The target is a DUF4332 domain-containing protein from Geminocystaceae, and this sequence may be just one domain of it.

Target: MTRFVIKIENLPGISNQDIQILNNAKIFTNLDLLNQGYEKNKRILLAQKISINIRQLSKWIALADLAGVKSVNSQYCGLLLHAGIASLESLSQAKAPSLQRQILRLQVATLKRRDLCPSVSLIQQWITEAQKLVRL

Starting design, a 77-residue minibinder: MSEKFLRAFRRIFRMMLREVEKMGNAKKIAKFRYFAFDHLWDFLQVAKEKNYEKTLKKFAKELPKTFKEFFKELMKQ

Backbone model:
Amino acid sequence: MTRFVIKIENLPGISNQDIQILNNAKIFTNLDLLNQGYEKNKRILLAQKISINIRQLSKWIALADLAGVKSVNSQYCGLLLHAGIASLESLSQAKAPSLQRQILRLQVATLKRRDLCPSVSLIQQWITEAQKLVRL
Amino acid sequence: MSEKFLRAFRRIFRMMLREVEKMGNAKKIAKFRYFAFDHLWDFLQVAKEKNYEKTLKKFAKELPKTFKEFFKELMKQ
Repeated sequence: MTRFVIKIENLPGISNQDIQILNNAKIFTNLDLLNQGYEKNKRILLAQKISINIRQLSKWIALADLAGVKSVNSQYCGLLLHAGIASLESLSQAKAPSLQRQILRLQVATLKRRDLCPSVSLIQQWITEAQKLVRL
Repeated sequence: MSEKFLRAFRRIFRMMLREVEKMGNAKKIAKFRYFAFDHLWDFLQVAKEKNYEKTLKKFAKELPKTFKEFFKELMKQ
């Protein structure tokens, strides 16, 4: 099983201007972003090189990492980030019922919308796929 | 203040989401939901920190403009 590859413009939370900044740095896919910025020291250098706040870059890297899980992709990576899952490794260690409750509490209760509450079975699929990717 | 902010945020969110849903594009809907919740999330994180009261007031005051600018950008795609 290999990471799902998507173009940076398909990730949520990156403006058109920032997409152009990333493209100019030869970052076109989620894998490119991870290669250049997943490791903390490289991330600091990348943030300085492209003049992007490291807090913002860290969010993009988390989205890029999570979107590499095919069943998560661009549709659910943002939901996971806001639920407190910021990496493939953290997703692989999650428990599906607990993660579902966190999603319900934070997003449904706060926004009074049920539109992003996935089933436990779908969340378990995310976790299982993440576990396979962490093992390579 | 935070309850008044949350009520205003929910009104803007629901109104804008309805407009985005008319586009019938799942990726644009997901991008808008992330944008809206990420702004709410940032507000809630700043609200946990001490001595950020002025920042929170500025953030809440600029919220309608920020949503309008994002929606305009989303329509270009």

The site combines helical surface, including target Lys59, His82 and Leu106 to Leu111, with loop residues such as Pro12, Gly13 and Arg113. Nothing here has been made or tested: structures and binding effects are all predictions. Every change is to the binder and is made on the current lead, initially the starting design.

## Step 1: positions 34 and 42

The Y34R, D42Y variant is predicted to bind less strongly than the starting design. Both positions are in binder helix 2, where Tyr34 rests against target Pro12, Gly13, Leu63, Gly78 and His82, and Asp42 forms a salt bridge with target Lys59. The variant has no reliable pose, but putting a charge on that largely nonpolar patch is a plausible cost.

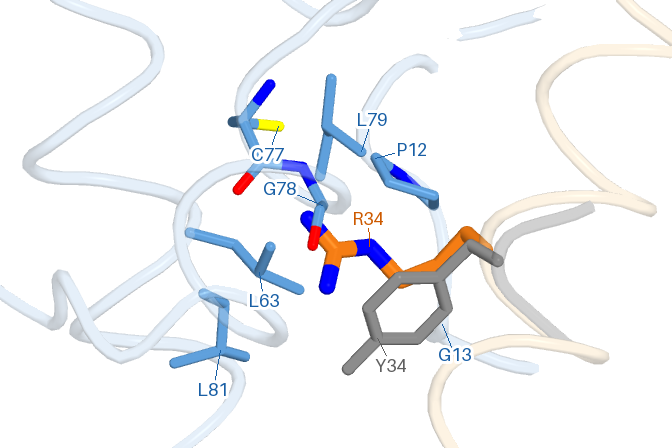
Y34R laid onto the earlier pose near target Pro12, Gly13 and Leu63, with the old side chain gray, the new one orange and target residues blue. In every panel, a dashed line is a polar contact in that particular model; some don't hold up in repeat predictions, and the text doesn't count them.

## Step 2: positions 31 and 38

It seems from the modelling that K31R with D38Y binds more weakly than the current lead. In helix 2, Lys31 hydrogen-bonds to the backbone of target Glu9, while Asp38 pairs with target Lys59 and hydrogen-bonds to His82. The new contacts are uncertain, though tyrosine cannot replace that salt bridge.

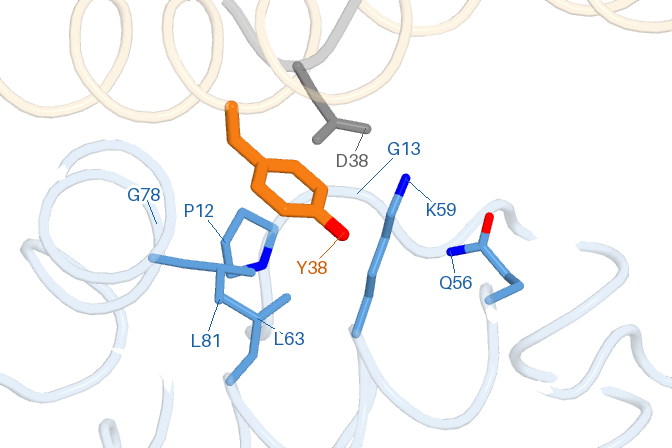
D38Y near target Lys59 and Leu63.

## Step 3: positions 37, 40 and 42

Once F37R, L40I and D42E are made, the binder is expected to grip more loosely. Phe37 lies against target His82, Leu106, Gln107 and Leu111, Leu40 touches target Thr110, and Asp42 pairs with target Lys59. With no dependable pose, I suspect arginine among the leucines, since the other two changes are conservative.

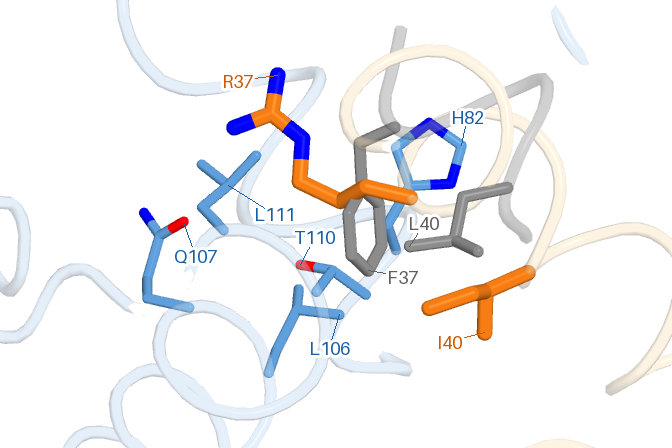
F37R and L40I near target His82, Leu106 and Thr110.

## Step 4: positions 34, 38 and 41

Basically, Y34F, D38E and W41A push predicted binding upward, and this becomes the current lead. Phe34 keeps the tyrosine's contacts and adds target Leu81, suggesting the patch suits a ring without a hydroxyl. The longer Glu38 still engages target Lys59 and His82.

Ala41 gives up the tryptophan's packing on target His82 and Leu106, and binder Asp42 loses its salt bridge, so neither interaction looks essential. No single change can take the credit.

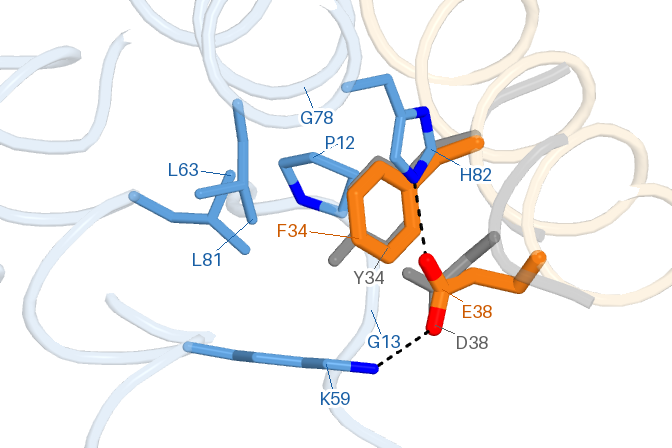
Y34F and D38E with target Lys59, Leu81 and His82.

## Step 5: positions 21, 37 and 38

For E21D, F37A and E38D together, we'd expect much weaker binding than the current lead's. Glu21, in helix 1, only grazes target Arg113, and aspartate at 38 already reached target Lys59 in the starting design. That points toward losing the Phe37 ring from target His82 and Leu106, although the variant cannot be placed with confidence.

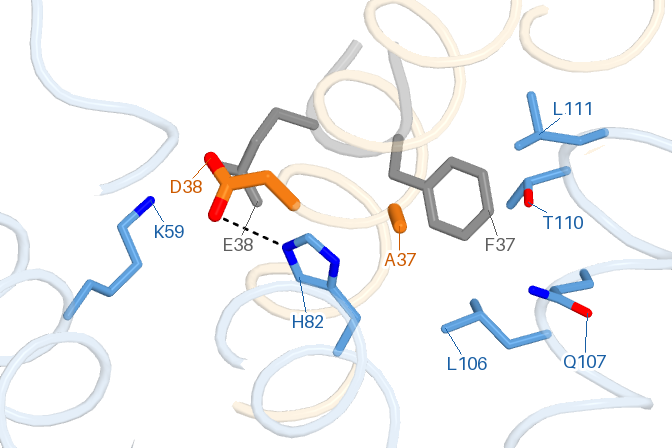
E38D and F37A near target Lys59, His82 and Leu106.

## Step 6: positions 31, 37 and 40

The K31I, F37W, L40Y variant is predicted to bind far less strongly. Isoleucine lacks the amine that Lys31 offers the backbone of target Glu9. Larger rings at 37 and 40 may also crowd target Leu106 and Thr110, which the old side chains touch, but there is no trustworthy pose to confirm it.

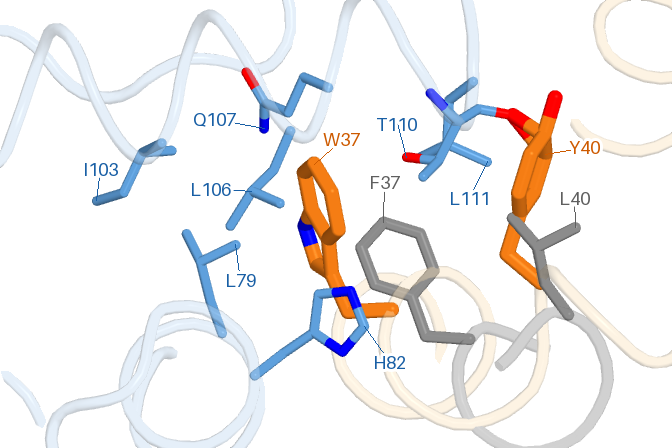
F37W and L40Y near target His82, Leu106 and Thr110.

## Step 7: positions 40 and 47

It seems that L40V with A47L binds more strongly in the model, so both are carried forward. Val40 touches target Thr110 as leucine did, and position 47, further along helix 2, makes no lasting target contact either way. A hydrogen bond to target Asn16 passes from binder Glu73 to Gln77. These contacts don't really explain the gain.

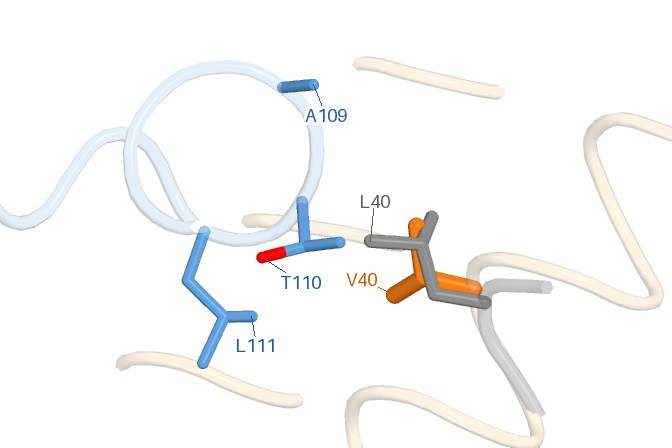
L40V beside target Thr110.

## Step 8: positions 26, 50 and 73

Once A26P, K50P and E73Y are in, the predicted grip loosens. Pro26, in helix 2, newly brushes target Gln75, while loop position 50 stays clear of the target. In helix 3, Glu73 touches target Ser15 and Asn16 and hydrogen-bonds to the latter's backbone. Tyr73 keeps only the packing on Asn16, and binder Gln77 loses its bond there too, which may account for the decline.

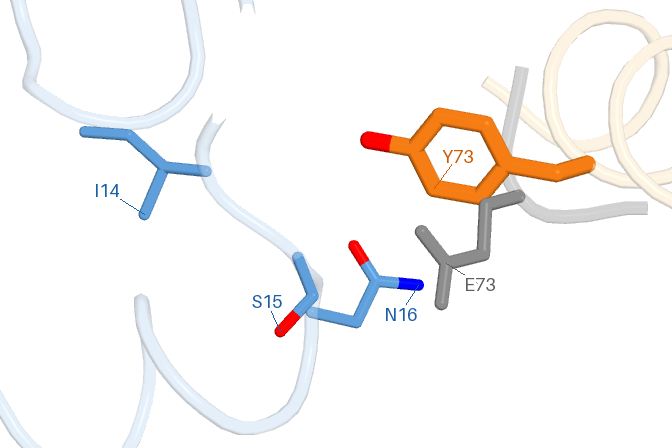
E73Y beside target Ser15 and Asn16.

## Step 9: positions 31, 33 and 34

Basically, K31T, R33Y and F34E send predicted binding sharply downward. In the current lead, Lys31 reaches target Glu9, Arg33 rests on target Leu116, and Phe34 covers the patch around target Pro12 and Leu81. No convincing pose emerges. As in step 1, a charge at 34 is a likely culprit, though the short threonine could contribute.

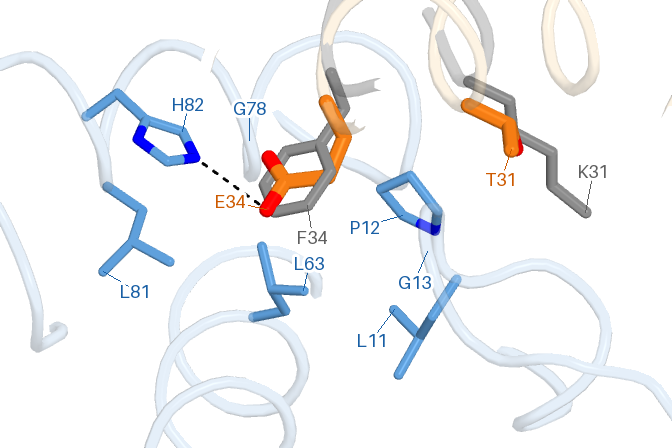
F34E and K31T near target Pro12, Leu63 and Leu81.

## Step 10: positions 10, 13 and 73

For R10V, F13M and E73L, we'd expect far weaker binding. In helix 1, Arg10 hydrogen-bonds to the backbone of target Ala109 and Thr110, and Phe13 just skims target Leu111. Glu73 holds target Asn16. Nonpolar replacements cannot make those side-chain hydrogen bonds, but without a reliable pose the cause remains open.

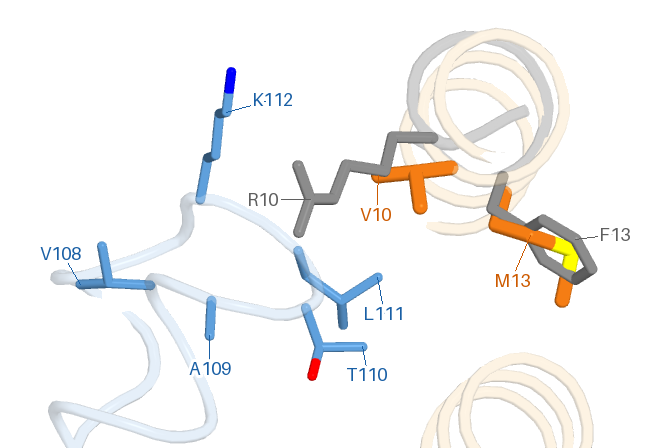
R10V and F13M near target Ala109, Thr110 and Leu111.

## Step 11: positions 33, 46 and 60

The R33Q, V46I, A60V variant is predicted to bind more strongly and becomes the current lead. Gln33 trades the arginine's packing on target Leu116 for a hydrogen bond to target Gln107. A neutral amide may also sit more comfortably near target Arg113.

Positions 46 and 60, in helices 2 and 3, have no steady target contact but could act through the fold. Binder Leu17 now meets target Leu111 and Arg113, while Glu73 and Gln77 lose hydrogen bonds to target Asn16.

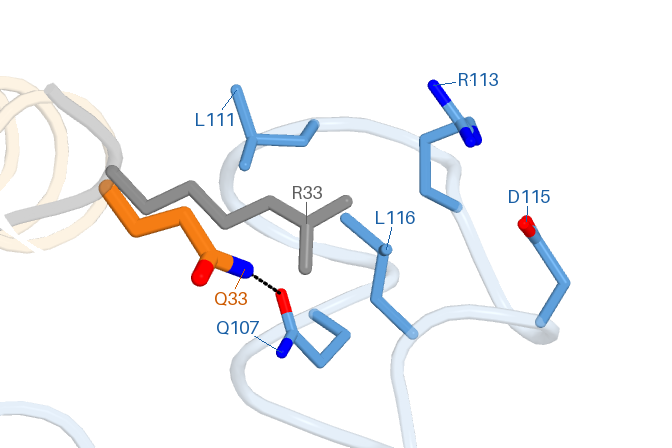
R33Q with target Gln107, Arg113 and Leu116.

## Step 12: positions 27, 30 and 36

It seems that K27R, A30F and A36D greatly weaken predicted binding. Along helix 2, Lys27 hydrogen-bonds to target Asn10, Ala30 sits against target Gln75, and Ala36 lightly touches target Leu111. The variant's pose is uncertain, but the ring may not fit at 30, and aspartate would be a poor neighbor for leucine.

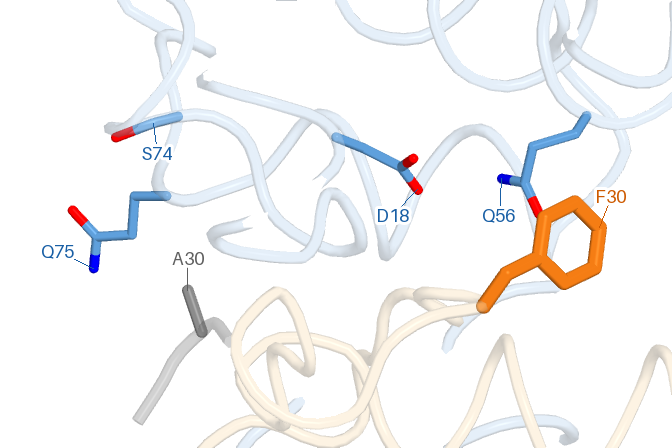
A30F laid onto the earlier pose near target Ser74 and Gln75.

## Step 13: positions 10 and 26

Once R10L and A26P are made, the binder is expected to grip more tightly, and both are kept. Leu10 preserves the packing on target Thr110 and removes a positive charge near target Lys112. The arginine's backbone hydrogen bond goes, but binder Arg14 now bonds to the backbone of target Ala109 and Thr110, and Glu73 regains its bond to target Asn16. Binder Val40 loses touch with Thr110.

Position 26 grazes target Gln75 before and after. Evidently neither losing Arg10 (step 10) nor adding Pro26 (step 8) is always harmful.

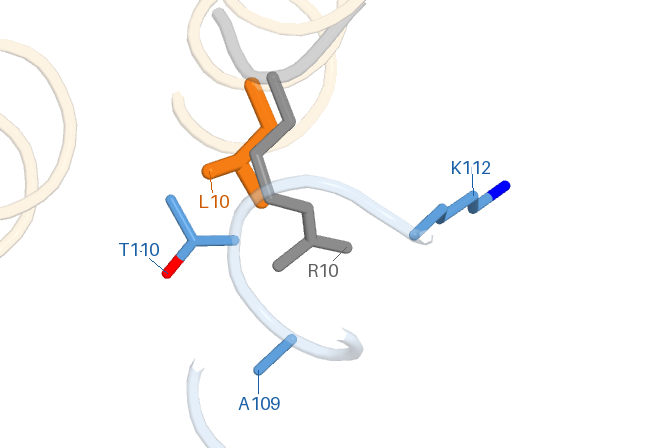
R10L with target Ala109, Thr110 and Lys112.

## Step 14: positions 4 and 63

Basically, K4E and L63S push predicted binding downward. Neither binder position, in helices 1 and 3, holds a target contact before or after. Yet Lys31 slips off target Asn10, and Glu73 off target Asn16. The effect is presumably indirect, perhaps because serine weakens the binder's own packing.

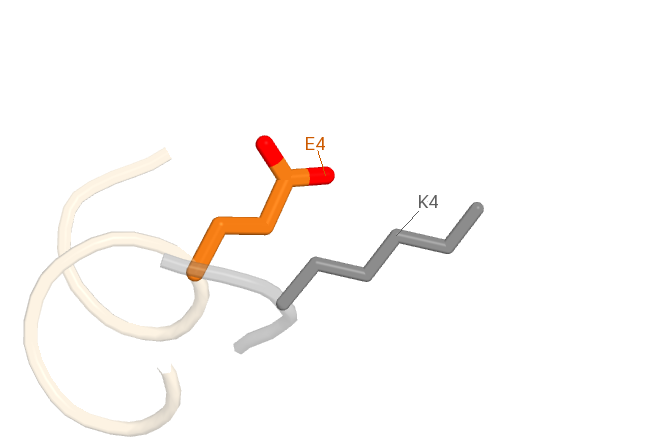
K4E, with no target residue close enough to draw.

## Step 15: positions 73 and 76

For E73Y with K76S, we'd expect weaker binding than the current lead's. Tyr73 again touches only target Asn16, losing the backbone hydrogen bond and the contact with Ser15. Ser76 drops the lysine's faint contact with Asn16. The echo of step 8 suggests glutamate suits this spot better.

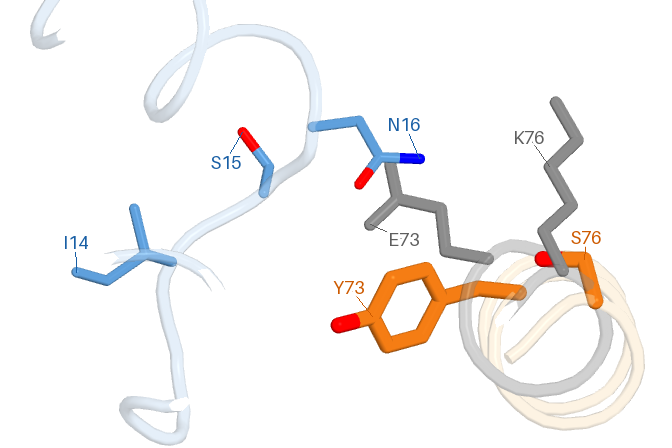
E73Y and K76S near target Ser15 and Asn16.

## Step 16: positions 21 and 33

The E21Q, Q33M variant is predicted to bind less strongly. Gln21 reduces a salt bridge with target Arg113 to a hydrogen bond. Met33 packs against target Leu111 and Leu116 but gives up the bond to Gln107, and binder Arg14 loses its bond to target Ala109. The added nonpolar contact apparently doesn't repay these losses.

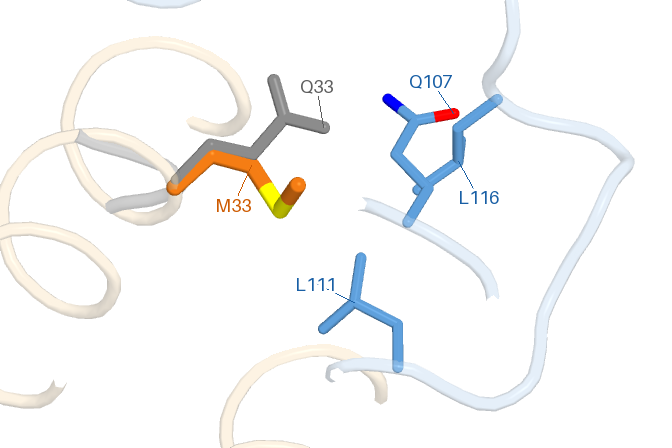
Q33M with target Gln107, Leu111 and Leu116.

## The resulting design

The best design overall comes from step 13 and carries R10L, A26P, R33Q, Y34F, D38E, L40V, W41A, V46I, A47L and A60V. Its interface is modelled with confidence, and it is predicted to bind far more strongly than the starting design.

Final sequence: MSEKFLRAFLRIFRMMLREVEKMGNPKKIAKFQFFAFEHVADFLQILKEKNYEKTLKKFVKELPKTFKEFFKELMKQ

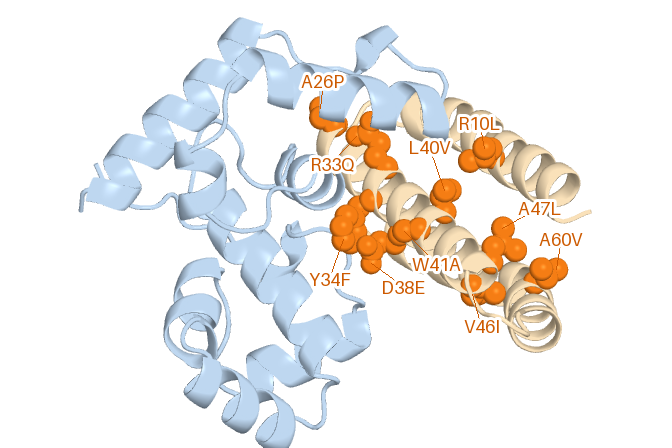
The final complex, with the target pale blue, the binder pale orange and side chains that differ from the start as orange spheres.

## What the target wants

The predictions favor an interface centered on binder helix 2. Phe34 covers target Pro12, Gly13, Leu63 and Leu81, and Phe37 meets target Leu79, His82 and Leu106. Around them, they favor an acid at 38 for target Lys59 and His82, lysine at 31 for the Glu9 backbone, glutamine at 33 for Gln107, and a small residue at 30.

In helix 1, the favored arrangement has Leu10 on target Thr110, Arg14 bonding to the adjacent backbone, Leu17 on target Leu111, and Glu21 paired with target Arg113. In helix 3, Glu73 holds target Ser15 and Asn16.

Changes always came in groups, so individual preferences are inferences. With that caveat, the predictions argue against charges at 34 or 37, shrinking or enlarging Phe37, bulky rings at 30, 38 or 73, and assuming that positions away from the interface can be changed freely.